Researcher: The target is a bacterial cytidine deaminase: MNLAELVNIARQAQTQAYAPYSGFRVGAALLGRDGTVFTGVNVENASYGLSICAERNAVFKAVTAGEREFVALAITSSGSGYVYPCGACLQVLAEFSPHIQVIVTDESDNNRVYDLSELLPQVFTWSGKQNSPSGGL

The starting nanobody, numbered sequentially along its chain: QVQLVESGGGLVQPGGSLRLSCAASRSISDRFSVGWYRQAPGKERESVASHAGKVFTIYADSVKGRFTISRDNAKNTVYLQMNSLKPEDTAVYYCTTERLSSREESWGQGTQVTVSS

Folding the sequences together gives this model.
Amino acid sequence: MNLAELVNIARQAQTQAYAPYSGFRVGAALLGRDGTVFTGVNVENASYGLSICAERNAVFKAVTAGEREFVALAITSSGSGYVYPCGACLQVLAEFSPHIQVIVTDESDNNRVYDLSELLPQVFTWSGKQNSPSGGL
Amino acid sequence: QVQLVESGGGLVQPGGSLRLSCAASRSISDRFSVGWYRQAPGKERESVASHAGKVFTIYADSVKGRFTISRDNAKNTVYLQMNSLKPEDTAVYYCTTERLSSREESWGQGTQVTVSS
């Protein structure tokens, strides 16, 4: 699996986006550790806060199928220029694969590649033990 | 904790080739991404090549077509084949691993590659 193949899968998925309110369609292709690809598209809701991004839909599909380790994510859009994941989507990705390679594209098949930590350098984490005032005794 | 030891660096003429090796202290299966970074004097460290999961690879644009990352899981070894070397490839090269499910990463001590004109 190479970068161009993953981007193409995301672009094909994009045609299924449900974006009647904005007209902005996003496709995602999430590559699991074993080589399985999980697609996602944005799904808008009239109550805009209930809309789900393509990246999170792909992650949720993958987790439902039993895959929780991800190596790369390609993102495409109907817009011009490069479109980046929002902070919420980056946070969801970081839960499972904090060093996933994020591939963003423009309308001409140019791409840029980032380690997720370059896009979200200070991830919110639960301290694992609990929210102790003394910092994890 | 994975310990990494690089080897194969040295001095080479422009247009020459080198093969870097990185021995890991334990299995670095498809649950790890593996990669090579480099740092030239006075510059920021940059990614050169990475390999993740079973099949996914990425190269920096400056090395595409000249460098090849590979791994031998039986030997717990990662390789960087460097062909058509240029003076601008002169740097300390670091082998890295990162566990896909965490932020746990490991770095080697680095190996010097010098391409002298």

Every structure and binding outcome here comes from computation, not measurement.

The first round is Arg31 to Asn in the binder's CDR1. The arginine lies against the target's Arg33, despite their like charges. What happens?

Modeller: Computed binding goes down, and no reliable pose emerges. The long side chain's packing may matter more than the repulsion. The starting design remains the template, the best so far.

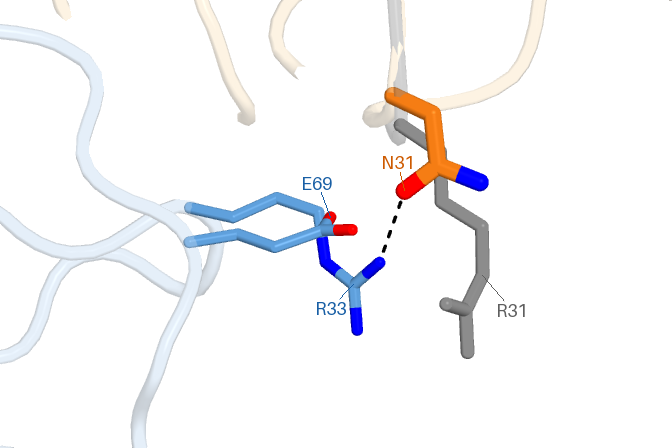
Arg31 to Asn near the target's Arg33 and Glu69, with the old side chain gray, the new one orange and target residues blue. In every panel, a dashed line is a polar contact in that particular model; some don't hold up in repeat predictions, and the text doesn't count them.

Researcher: What about Leu100 to Ala in CDR3? The leucine rests on the target's Arg33 and Val71.

Modeller: That is predicted to impair binding, so leucine stays. The binder's placement becomes uncertain, perhaps because a methyl group cannot cover the same nonpolar surface.

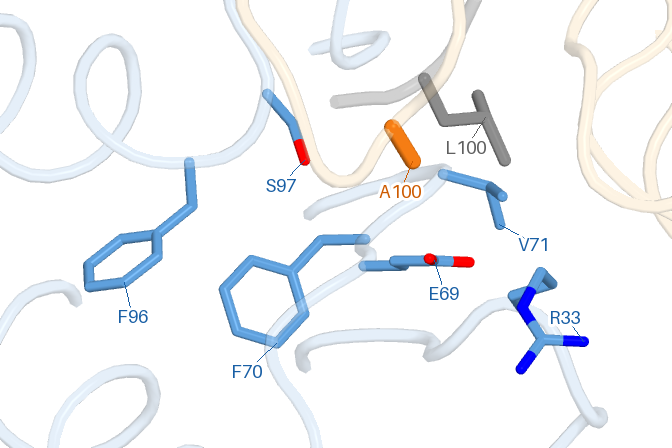
Leu100 to Ala, with target residues including Arg33 and Val71.

Researcher: Next is Glu98 to His in CDR3. The glutamate packs and hydrogen-bonds with the target's His99, close to its negatively charged Asp115.

Modeller: Computed binding goes up, making this the template. His98 still lies against His99, the binder's Leu100 reaches Glu69, and its Arg103 gains a backbone hydrogen bond to His99, though its Ser101 leaves Glu69. Relieving repulsion from Asp115 probably outweighs losing the glutamate's hydrogen bond.

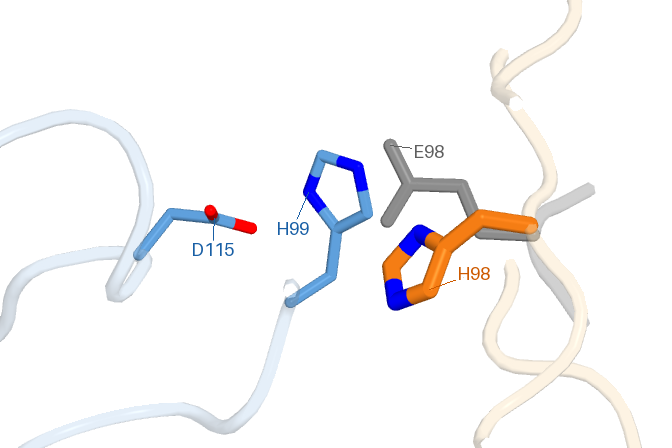
Glu98 to His beside the target's His99 and Asp115.

Researcher: And Leu100 to Gln? The leucine now contacts the target's Arg33, Glu69 and Val71, with a backbone hydrogen bond to Ser97.

Modeller: It is computed to be highly unfavorable, with no dependable binding arrangement. Glutamine is similar in size, so its polarity is the likely problem. The template stands.

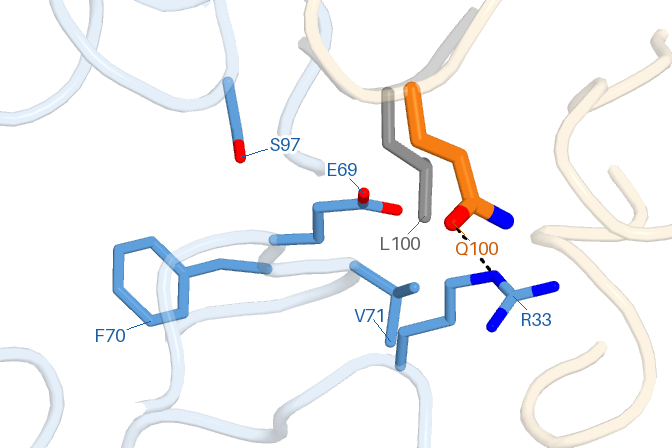
Leu100 to Gln near the target's Arg33, Glu69, Val71 and Ser97.

Researcher: How does Arg99 to Asn fare? This CDR3 arginine has no consistent contact with the target.

Modeller: The replacement is predicted to be harmless, but brings no gain and is not kept. Asn99 grazes the target's His99, while the binder's Leu100 loses Glu69. The position seems to contribute little.

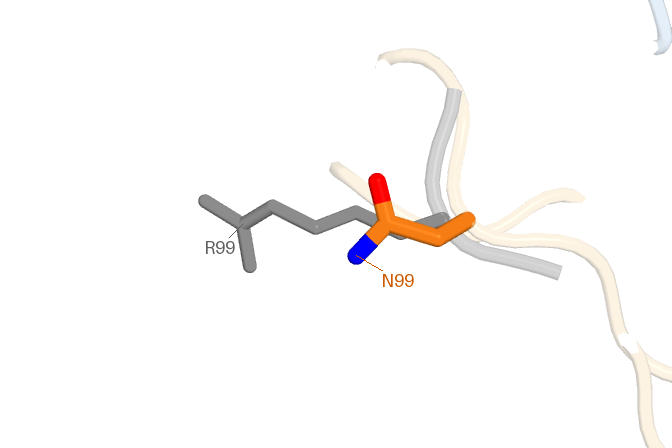
Arg99 to Asn, with no target residue near enough to draw.

Researcher: Take Leu100 to Lys, where leucine meets the target's Arg33, Glu69 and Val71.

Modeller: Computed binding goes down sharply, and the pose is unresolved. Lysine could in principle pair with Glu69, but a positive charge beside Arg33 and nonpolar Val71 probably costs more. Leucine remains.

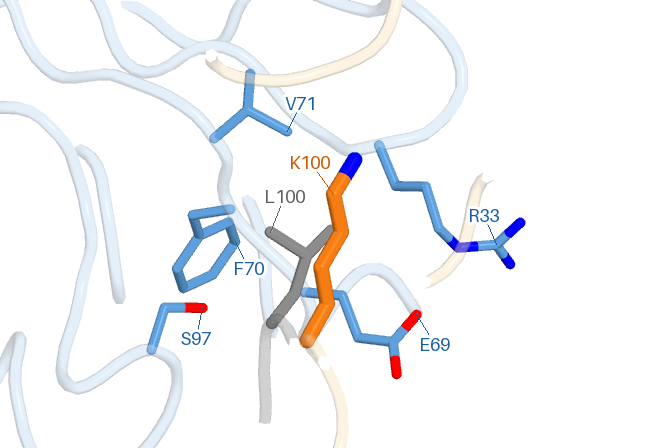
Leu100 to Lys, overlaid on the earlier design's pose, near the target's Arg33, Glu69 and Val71.

Researcher: In CDR2, what does Lys54 to Ala do? The lysine only brushes the target's Arg33 and Asp34.

Modeller: It is predicted to improve binding and joins the template. Ala54 makes no lasting contact, but the binder's Val55 settles on the target's Leu31 and Val71, and its Phe56 trades Val71 for Ile103. Removing a long, charged side chain may let the loop sit better on this hydrophobic patch.

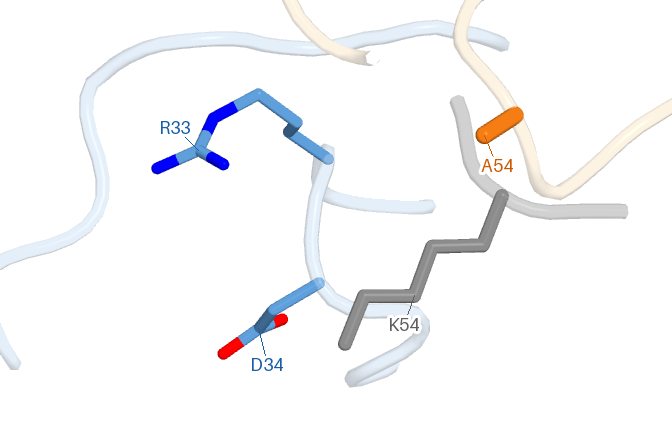
Lys54 to Ala beside the target's Arg33 and Asp34.

Researcher: Then Ala52 to Tyr, also in CDR2? The alanine sits against the target's Val71.

Modeller: This is computed to be unfavorable and is dropped. Tyrosine keeps Val71 and adds packing and a hydrogen bond with the target's Gln101. However, the binder's Ile58 loses Gln101 and Val113, and its Phe56 loses Leu6. The ring appears to displace useful neighbours.

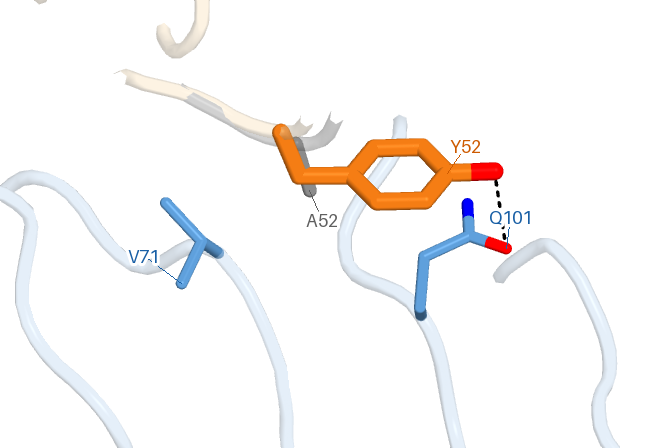
Ala52 to Tyr with the target's Val71 and Gln101.

Researcher: What of Leu100 to Phe? Leucine still contacts the target's Arg33, Glu69 and Val71, and its backbone bonds to Ser97.

Modeller: Computed binding goes down, leaving the template as it is. Phenylalanine covers the same residues but loses the Ser97 hydrogen bond. Hydrophobicity alone seems insufficient, and shape probably matters too.

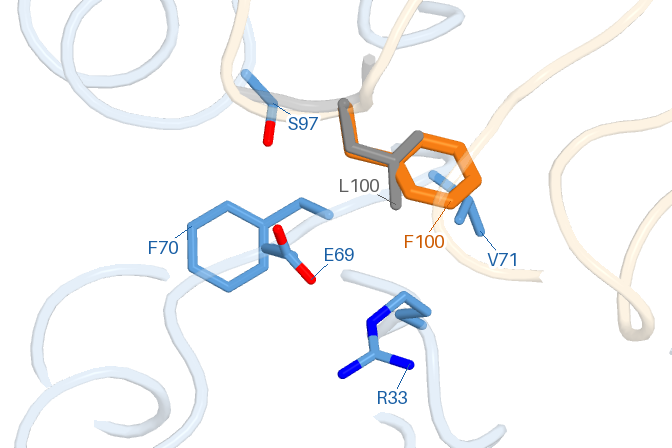
Leu100 to Phe near the target's Arg33, Glu69, Val71 and Ser97.

Researcher: Consider Val55 to Gly in CDR2. The valine nestles against the target's Leu31 and Val71.

Modeller: That is predicted to be helpful, giving a new template. Gly55 only skims the target's Met1, but the binder's Ala54 takes over Leu31, and its Phe56 regains Val71 as its Ala52 lets go. Glycine's flexibility may allow a turn that seats these neighbours better.

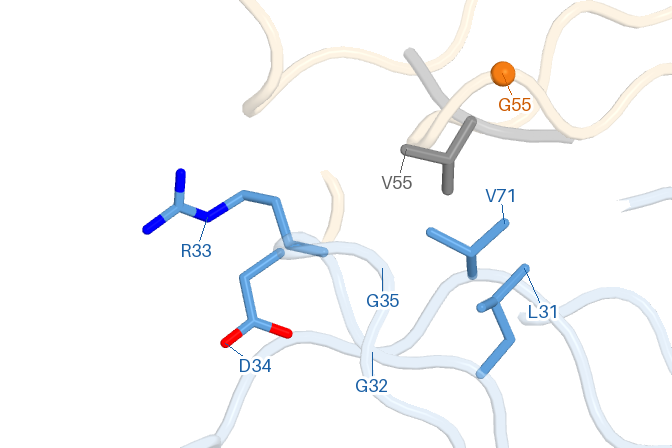
Val55 to Gly, with target residues including Leu31 and Val71.

Researcher: And Leu100 to His? In this template, leucine touches the target's Arg33 and Glu69 and keeps its backbone bond to Ser97.

Modeller: The replacement is predicted to be harmful, so it is set aside. Histidine retains Arg33 and the Ser97 bond, exchanging Glu69 for Val71. Those contacts hardly explain the decline, though a flat, polar ring may fit less well than leucine.

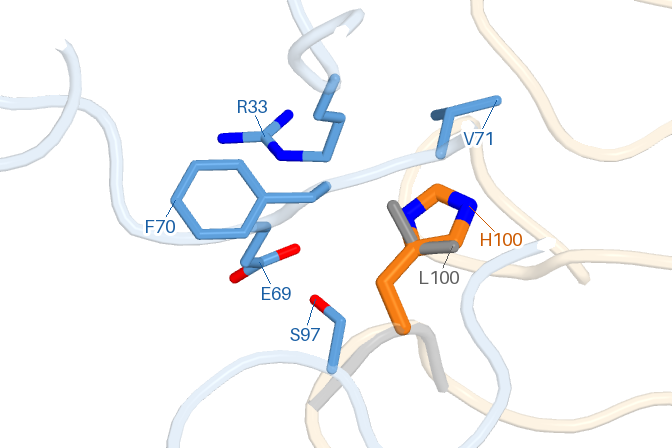
Leu100 to His near the target's Arg33, Glu69, Val71 and Ser97.

Researcher: What follows from Arg103 to Ala in CDR3? The arginine lies on the target's Pro98 and makes a backbone hydrogen bond to His99.

Modeller: Computed binding is essentially unchanged, and the template keeps arginine. Alanine preserves both interactions, suggesting that the long, charged tip is dispensable.

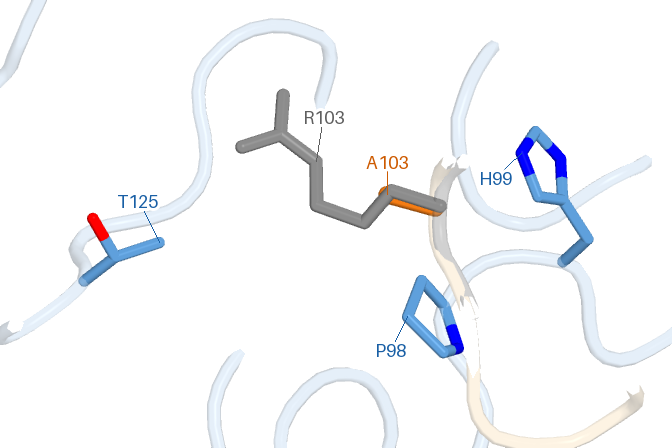
Arg103 to Ala by the target's Pro98 and His99.

Researcher: How about Gly53 to Gln in CDR2? The glycine makes only glancing contact with the target's Val71.

Modeller: It is predicted to impair binding severely, with no trustworthy pose, so glycine stays. The loop may lack room for a side chain here.

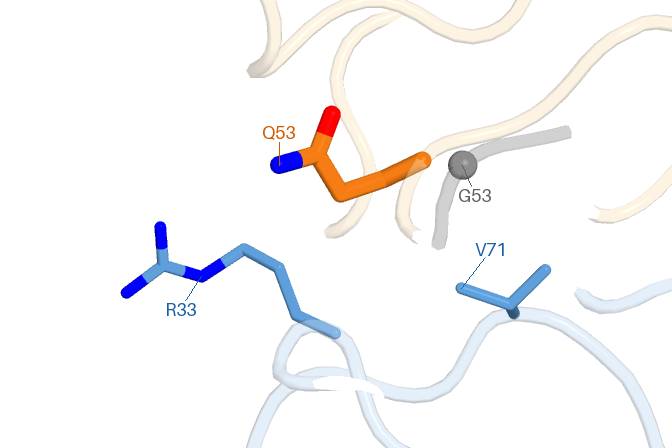
Gly53 to Gln near the target's Arg33 and Val71.

Researcher: And Gly53 to Arg, at that same spot by the target's Val71?

Modeller: Computed binding goes down steeply, again without a settled pose, and the template is retained. Bulk is a plausible cause, perhaps compounded by positive charge near the target's Arg33.

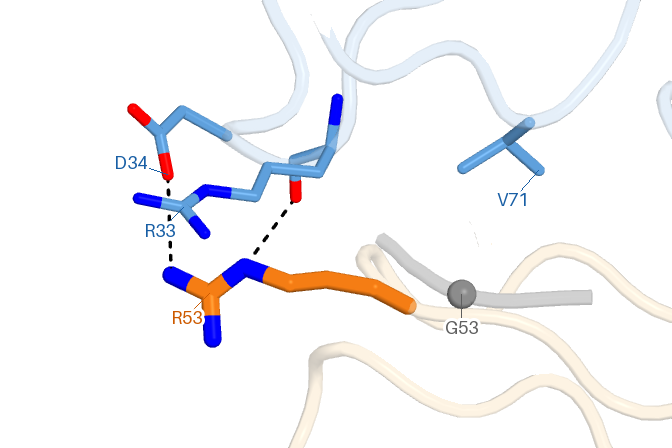
Gly53 to Arg near the target's Arg33, Asp34 and Val71.

Researcher: What about Gly53 to Asn, a shorter side chain where glycine grazes Val71?

Modeller: That is computed to be strongly unfavorable and is not adopted. Asn53 hydrogen-bonds to the backbone of the target's Arg33, and the binder's Ala52 and Ser101 regain Val71 and Glu69, but its Ala54 loses Leu31. Together, these replacements suggest that the loop needs glycine's small size or backbone freedom.

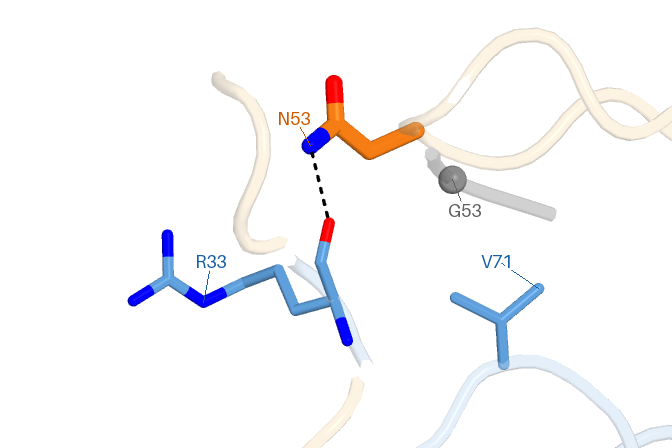
Gly53 to Asn beside the target's Arg33 and Val71.

Researcher: Which design comes out best?

Modeller: The one combining Glu98 to His, Lys54 to Ala and Val55 to Gly. Its predicted binding is far better than the starting design's, with moderate confidence in the interface: QVQLVESGGGLVQPGGSLRLSCAASRSISDRFSVGWYRQAPGKERESVASHAGAGFTIYADSVKGRFTISRDNAKNTVYLQMNSLKPEDTAVYYCTTHRLSSREESWGQGTQVTVSS

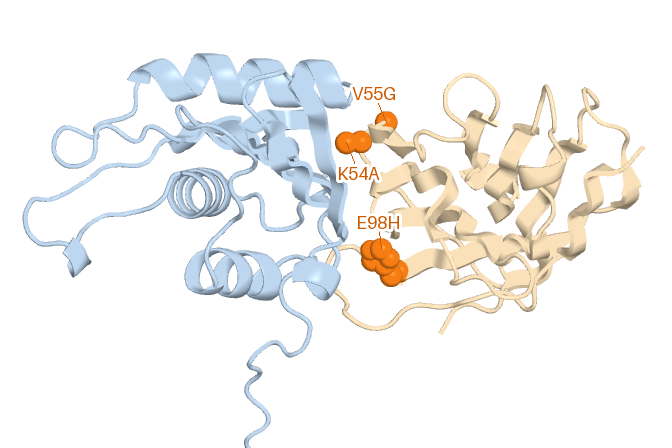
The whole final complex, with the target pale blue, the binder pale orange and side chains differing from the start as orange spheres.

Researcher: So what does this target want from a binder?

Modeller: The predictions favor a compact CDR2, with glycine at 53 and 55 and alanine at 52 and 54. That accompanies broad packing of the binder's Phe56 against the target's N-terminal residues, Leu31, Val71, Ala72 and Ile103, and of its Ile58 against Gln101 and Val113, although neither hydrophobic residue is tested by replacement.

They also favor the binder's Arg31 and Leu100 against the target's Arg33, and histidine over glutamate at 98, facing His99 near Asp115. Binder positions 99 and 103 look tolerant. The things to avoid are smaller, polar, charged or aromatic substitutes for Leu100, bulk at 52, and side chains at 53, even where they offer a new hydrogen bond.